# Substitutions in a minibinder against an acylphosphatase

The surface this binder covers is built around two loops of an acylphosphatase from Bacteria candidate phyla. One is rich in glycine and leads into a helix bearing arginines, while the other displays a tryptophan and a phenylalanine. The binder is a 70-residue helical miniprotein. All structures and effects on binding here are a model's predictions, not measurements.

Target sequence: MTAHIFVLGFVQGVGFRRFIQKKAQELGLTGWVRNLPDGRVEILAQGKKEDIGKLIKIAQKGTWFSDTKDVVVDFTKGEEKLESFEIRF

Starting binder: NDENLSPDEKIMMGLVYQLALPDLSEAELFERFVKHLAENFPEEDVSEEMIDHMFRKFLEKREEVRKELQ

Predicted complex (target, then binder):
């Protein structure tokens, strides 16, 4: 299963993408995370629906110095399978 | 609780503990905060608005620690 996840709020601070990457790797997810020019963080996550759900909750919580205001998720099909979880620029 | 913090969160908590007890002005705290970010996260492209947000969170955490130490 593939999800496109958009994180809105004060989320482009130090260490947020590394936090997401580490948590996604611990969950066995593949994909990537990046900062968007409009201030959002975009996550593409591939794996079990339950584990994607856990990553969504982790992004909602964030770090003690971030502030997630909303998370928007779009589940997709037919994406090429990725082999790792990377920070993308 | 520090044991559940990410490595980057721990770096930030280090500054909170370092600056908890000294009676420093907000301007001096901000200077120390920005220097700390530049030293530990030199490649992060962080907007002024986001820096201000993180600094306010830092001040809140610092005040919590000051209360615990008194």
């Amino acid at each position: 299963m593939t999800a496109h996840i958009f994180v809105l709020g004060f989320v482009q601070g130090v260490g947020f993408r590394r936090f997401i990457q580490k948590k996604a790797q611990e969950l066995g997810l593949t994909g990537w995370v990046r900062n968007l020019p409009d201030g959002r963080v975009e996550i593409l996550a591939q794996g079990k629906k339950e584990d994607i759900g856990k990553l969504i909750k982790i992004a909602q919580k964030g770090t003690w110095f971030s502030d997630t205001k909303d998370v928007v998720v779009d589940f997709t099909k037919g994406e090429e399978k990725l082999e790792s979880f990377e920070i993308r620029f | 609780n520090d044991e559940n913090l990410s490595p980057d969160e721990k770096i930030m908590m280090g500054l909170v503990y370092q600056l908890a007890l000294p009676d420093l002005s907000e301007a001096e705290l901000f200077e120390r905060f920005v220097k700390h970010l530049a030293e530990n996260f030199p490649e992060e492209d962080v907007s002024e608005e986001m820096i201000d947000h993180m600094f306010r969170k830092f001040l809140e955490k610092r005040e919590e620690v000051r209360k615990e130490l008194q």

Each variant is compared with the parent sequence, meaning the best design so far. Substitutions are always in the binder, and the residues they touch belong to the target.

## Met50 to Glu

Met50, in the binder's third helix, rests against the target's Phe10, Gln12 and Gly13. Can glutamate here be regarded as beneficial for engagement? Yes, the predicted benefit is large.

Glu50 keeps that packing and adds hydrogen bonds to the backbone of Val11, Gln12 and Gly13. The loop's backbone amides probably cradle the carboxylate, an interaction methionine cannot match. This variant becomes the parent sequence.

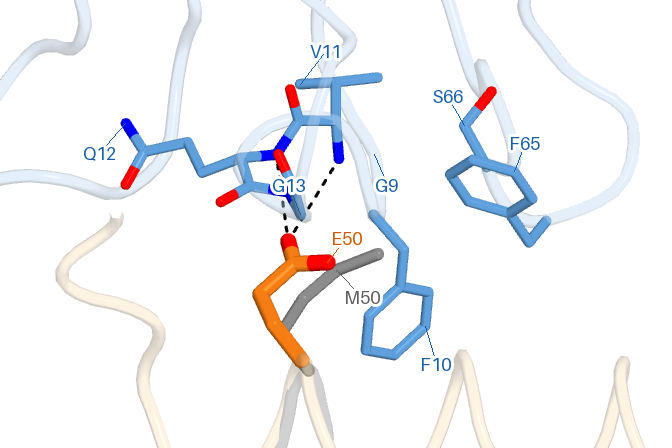
Met50 to Glu beside target residues Phe10 through Gly13, with the old side chain gray, the new one orange and the target blue. Only one of the repeated predictions is pictured each time, with dashes for its possible hydrogen bonds; only those that persist from model to model count as bonds in the text.

## Met13 to Tyr, Phe41 to Met, Val46 to Asp, Glu49 to Met

Met13 contacts the target's Trp64, Phe41 contacts Val14, and Glu49 contacts Phe10. Val46 grazes Gln12 through Val14. What do these substitutions do to affinity? They lower it sharply in the model.

Tyr13 still meets Trp64, but Met41 only brushes Arg18, Met49 only brushes Gly13, and Asp46 makes no lasting contact. Losing the packing on Val14 and Phe10 may outweigh a new salt bridge from binder Asp45 to target Arg17.

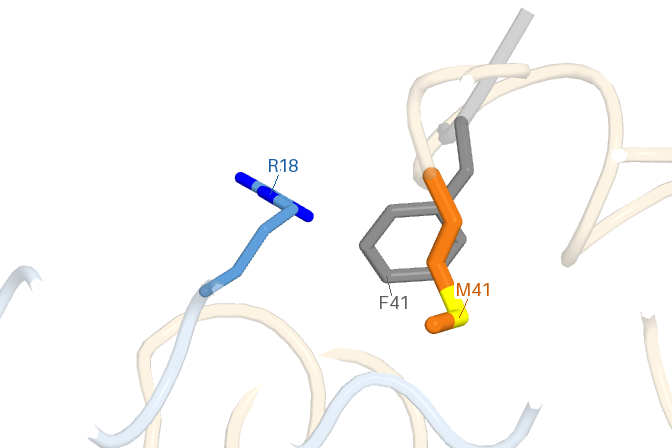
Phe41 to Met near target Arg18, with the old binder overlaid on the new pose.

## Met12 to Glu, Glu44 to Pro, Glu50 to Met, Phe58 to Tyr

Met12 lies against the target's Trp64 and Phe65, and Phe58 skims Trp64. Glu44 pairs with Arg17 and Arg18, while Glu50 bonds to the loop backbone. Does this variant improve binding? No, it is a major predicted regression.

The model finds no reliable placement for the binder. Removing two polar anchors and putting charge against aromatic rings could each contribute.

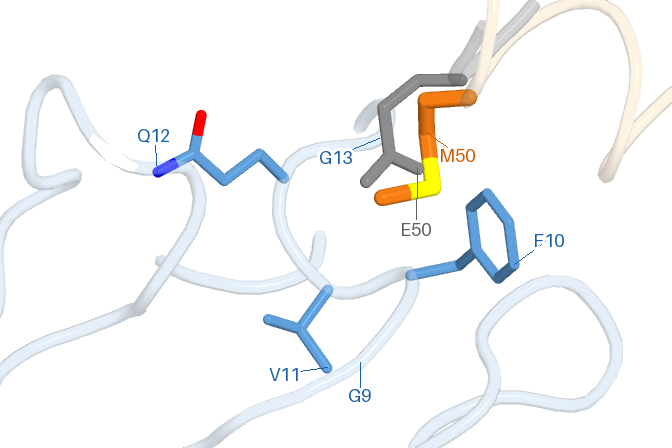
Glu50 to Met, overlaid on the earlier pose beside target residues Gly9 through Gly13.

## Leu5 to Lys, Ser6 to Lys, Glu50 to Lys

Leu5 and Ser6, ahead of the first helix, lightly touch the target's Trp64 and Phe19, respectively. Glu50 holds the glycine-rich loop. Are three lysines beneficial? No, they are predicted to be highly detrimental.

No convincing complex emerges. Lys50 is a natural suspect because it cannot accept hydrogen bonds from backbone amides, though it is not tested alone.

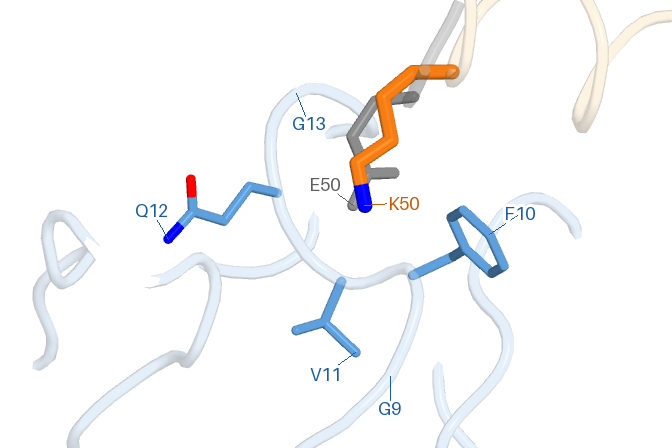
Glu50 to Lys beside target residues Gly9 through Gly13.

## Glu9 to Gln, Phe41 to Tyr, Lys57 to Val

Glu9 sits against the target's Thr63, Trp64 and Phe65, hydrogen bonding with Trp64. Phe41 covers Val14, and Lys57 reaches Phe65. What happens to affinity? The computed affinity falls steeply.

The binder's position becomes uncertain. Two of the substitutions look conservative, but all three alter contact residues, so the cause remains unresolved.

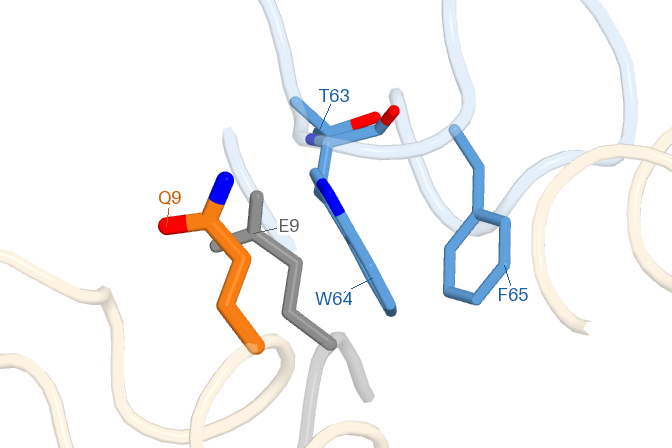
Glu9 to Gln beside target Thr63, Trp64 and Phe65.

## Phe41 to Asn

Phe41 extends from the loop after the second helix onto the target's Val14. Is asparagine an improvement? No, predicted binding is far worse.

This substitution alone leaves the model without a trustworthy pose. A small polar side chain probably cannot cover Val14, and the ring may also support the binder's own loop.

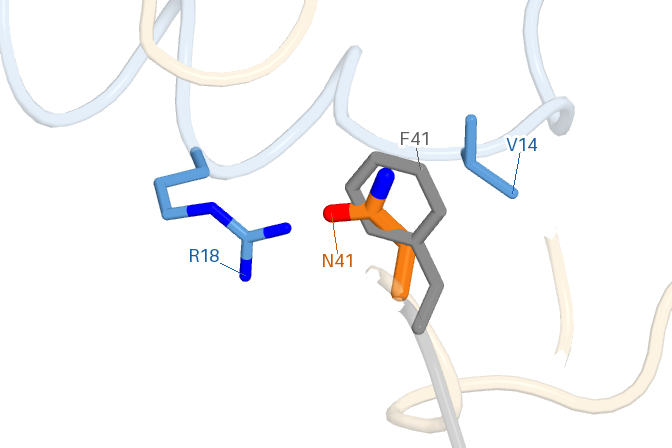
Phe41 to Asn, overlaid on the earlier pose near target Val14 and Arg18.

## Glu31 to Lys, Glu43 to Asp, Asp45 to Glu, Glu48 to Gln

These residues span the second helix, the following loop and the third helix, and none steadily touches the target. Can changing them be considered beneficial? Yes, the model shows a clear benefit.

The replacements also stay clear of the target, so contacts do not explain the gain. Reduced negative charge or a better-settled loop might. All four carry forward in the new parent sequence.

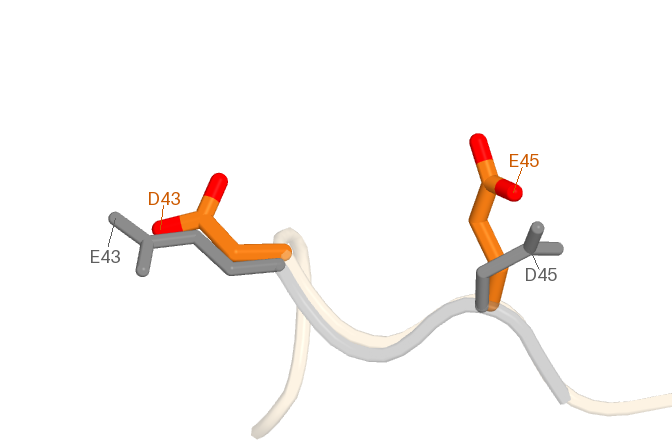
Glu43 to Asp and Asp45 to Glu, with no target residue close enough to show.

## Glu9 to Asp, Met12 to Val, Glu44 to Asn, Met54 to Ala

Glu9 and Met12 meet the target's Trp64 and Phe65. Glu44 binds Arg17, Arg18 and the Gly15 backbone, while Met54 spans Gly13, Val14 and Phe65. How does affinity respond? It is predicted to drop heavily.

The model cannot dock this variant with confidence. Every replacement is shorter, suggesting lost reach, and Asn44 cannot form salt bridges.

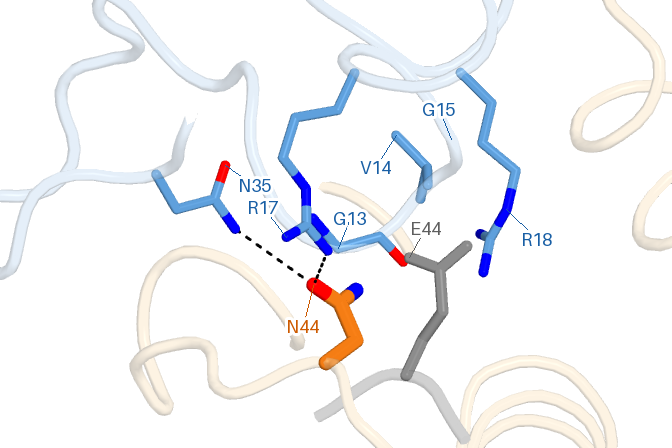
Glu44 to Asn near target Val14, Gly15, Arg17 and Arg18.

## Lys31 to Glu

Lys31, in the second helix, has no stable target contact. Does restoring glutamate improve binding? No, modelled binding is about the same.

Glu31 makes no stable contact either. The earlier gain therefore probably comes from somewhere among positions 43, 45 and 48. The parent sequence keeps Lys31.

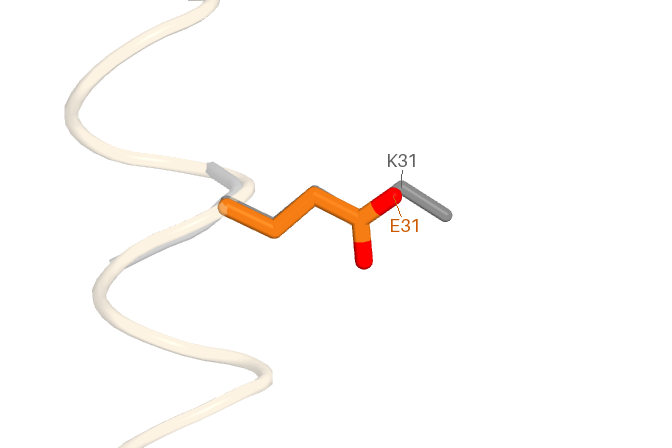
Lys31 to Glu, with no target residue close enough to show.

## Val46 to Ser, His53 to Asp, Lys57 to Leu

Val46 grazes the glycine-rich loop, His53 contacts the target's Phe10, Ser66 and Asp67, and Lys57 meets Phe65. Is this set beneficial for engagement? No, the prediction is strongly unfavorable.

No dependable pose results. Repulsion between binder Asp53 and target Asp67 is plausible, although the other substitutions may matter too.

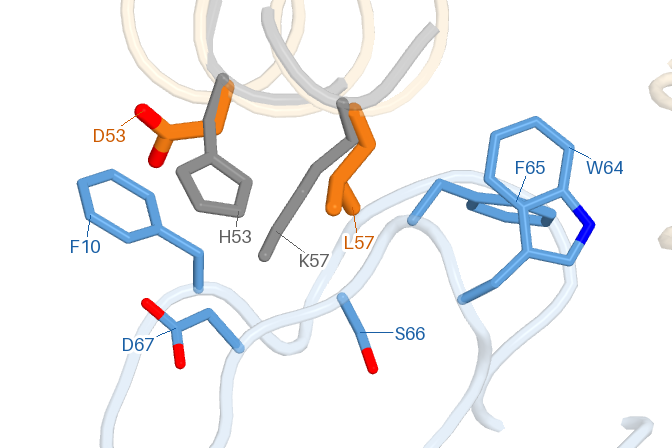
His53 to Asp and Lys57 to Leu, overlaid on the earlier pose near target Phe10, Phe65 and Asp67.

## Asp8 to Pro, Met54 to Ala, Phe58 to Leu

Asp8 touches the target's Gly15 and forms a salt bridge with Arg18. Met54 lies across both target loops, and Phe58 skims Trp64. What does this trio do to affinity? It lowers the predicted affinity greatly.

Pro8 nestles against Gly15, Arg18 and Phe19 without a salt bridge, Ala54 hardly reaches Phe65, and Leu58 still skims Trp64. Binder Glu44 loses both arginine pairings. New contacts near the binder's N-terminus apparently cannot compensate.

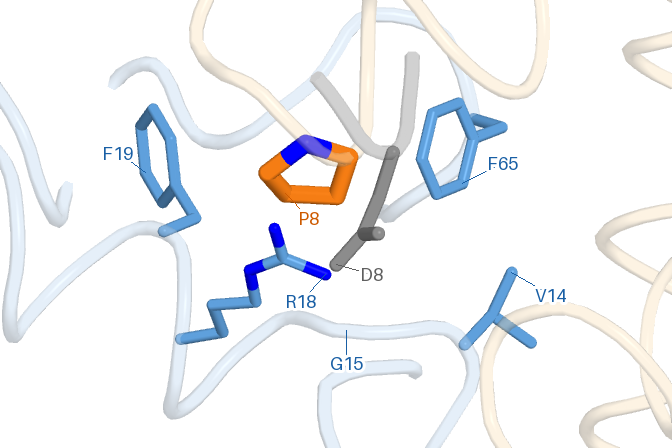
Asp8 to Pro beside target Gly15, Arg18 and Phe19.

## Leu5 to Val, Ser6 to Ala, Lys57 to Gln

Leu5 brushes the target's Trp64, Ser6 brushes Phe19, and Lys57 leans on Phe65. Does this variant represent an improvement? No, the model indicates a large regression.

Val5 grazes Lys22, Ala6 settles on Phe19, and Gln57 meets Trp64 and Phe65. However, binder Glu9 loses the hydrogen bond from its backbone to Trp64, Val16 leaves that ring, and Glu44 loses its Gly15 bond. A shifted fit may be responsible.

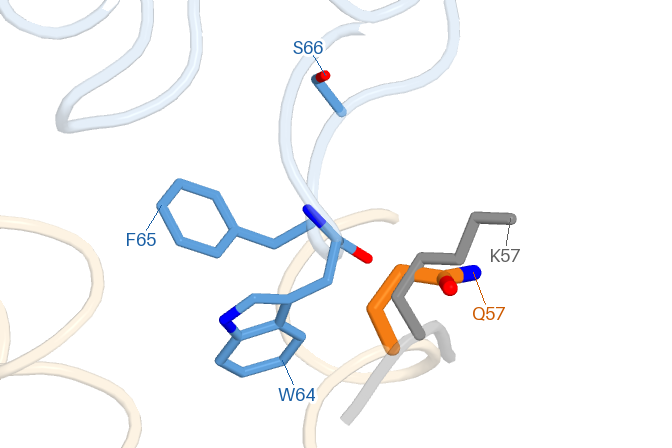
Lys57 to Gln beside target Trp64, Phe65 and Ser66.

## Glu9 to Leu

Glu9, in the first helix, contacts the target's Thr63 through Phe65 and hydrogen bonds with Trp64. Is leucine beneficial here? No, it is computed to be very detrimental.

Leu9 touches Gly15, Phe19, Thr63 and Phe65 but gives up Trp64. Binder Glu44 also loses its hold on Val14, Gly15 and Arg18. Glutamate's hydrogen bonding likely positions the helix in a way that nonpolar packing cannot.

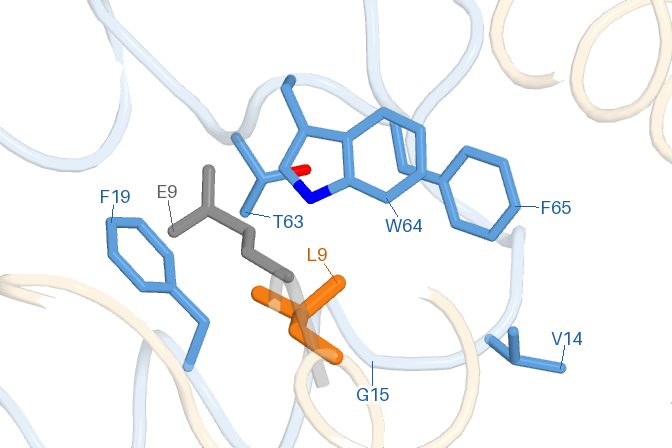
Glu9 to Leu among target Gly15, Phe19, Thr63, Trp64 and Phe65.

## Met13 to Leu, Leu37 to Ile, Glu44 to Lys, Glu50 to Met

Met13 contacts the target's Trp64, and Leu37 contacts Val14. Glu44 pairs with the arginines, while Glu50 grips the loop backbone. Where does affinity go? Far down, according to the model.

The binder has no well-defined placement. Met50 undoes an established predicted gain, and Lys44 would face like charges, so these seem likelier causes than the two hydrophobic swaps.

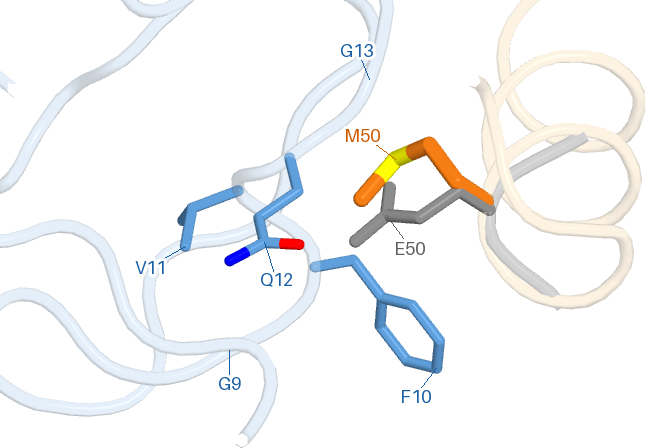
Glu50 to Met, overlaid on the earlier pose next to target residues Gly9 through Gly13.

## Lys61 to Ile

Lys61, in the third helix, lies against the target's Trp64. Does isoleucine improve binding? No, predicted binding is much poorer.

Ile61 still touches Trp64, but the ring loses its contact with binder Val16 and its hydrogen bond to the Glu9 backbone. Lysine's flexible chain and positive charge may hold the ring in a better position than branched isoleucine does.

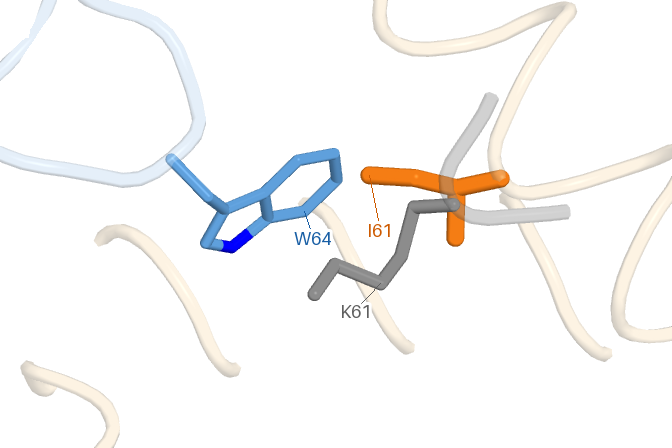
Lys61 to Ile beside target Trp64.

## Asp2 to Leu, His36 to Phe, Glu49 to Lys

Asp2, near the N-terminus, and His36, in the second helix, have no steady target contacts. Glu49 rests on the target's Phe10. Can these substitutions be regarded as beneficial? Yes, there is a clear predicted benefit.

Leu2 and Phe36 remain off the interface, Lys49 keeps the Phe10 contact, and binder Lys57 now reaches Trp64. Lysine may suit the face of Phe10, or Phe36 may steady the fold, but their effects cannot be separated. All three are kept.

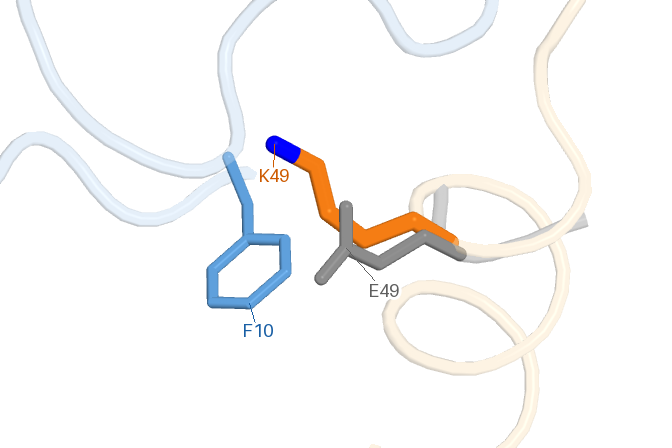
Glu49 to Lys beside target Phe10.

## What the target wants from a binder

That last variant is the best design overall, with a confidently modelled interface and far better predicted binding than the start. It carries Leu2, Lys31, Phe36, Asp43, Glu45, Gln48, Lys49 and Glu50.

Final binder: NLENLSPDEKIMMGLVYQLALPDLSEAELFKRFVKFLAENFPDEEVSQKEIDHMFRKFLEKREEVRKELQ

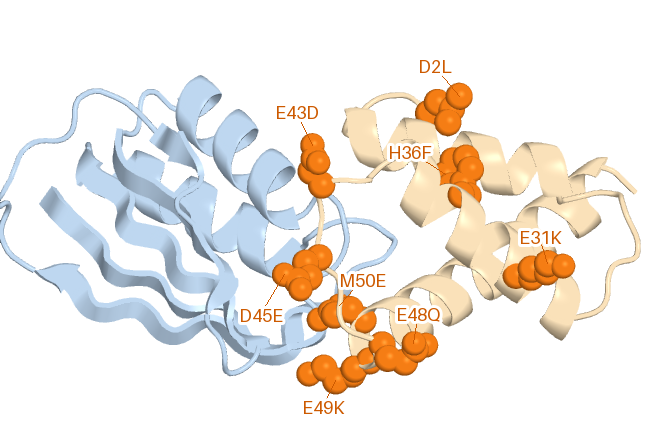
The final complex, with the target pale blue, the binder pale orange and side chains that differ from the start as orange spheres.

The predictions favor glutamates placed against exposed target backbone: binder Glu50 at Val11 through Gly13, and Glu9 at Trp64. They also favor acidic Asp8 and Glu44 facing the target's Arg18, though these positions change only alongside others.

Around those anchors, the favored designs cover the target's Val14 with hydrophobic Leu37, Phe41 and Met54. They surround Trp64 and Phe65 with Met12, Met13, Val16 and the long chains of Lys57 and Lys61, and they meet Phe10 with Lys49 and His53.

Single substitutions argue against methionine at binder position 50, leucine at 9, asparagine at 41 and isoleucine at 61. Combined ones caution against shortening contact residues or bringing like charges together. Positions off the interface are worth varying, provided the polar anchors and the fit around Trp64 stay intact.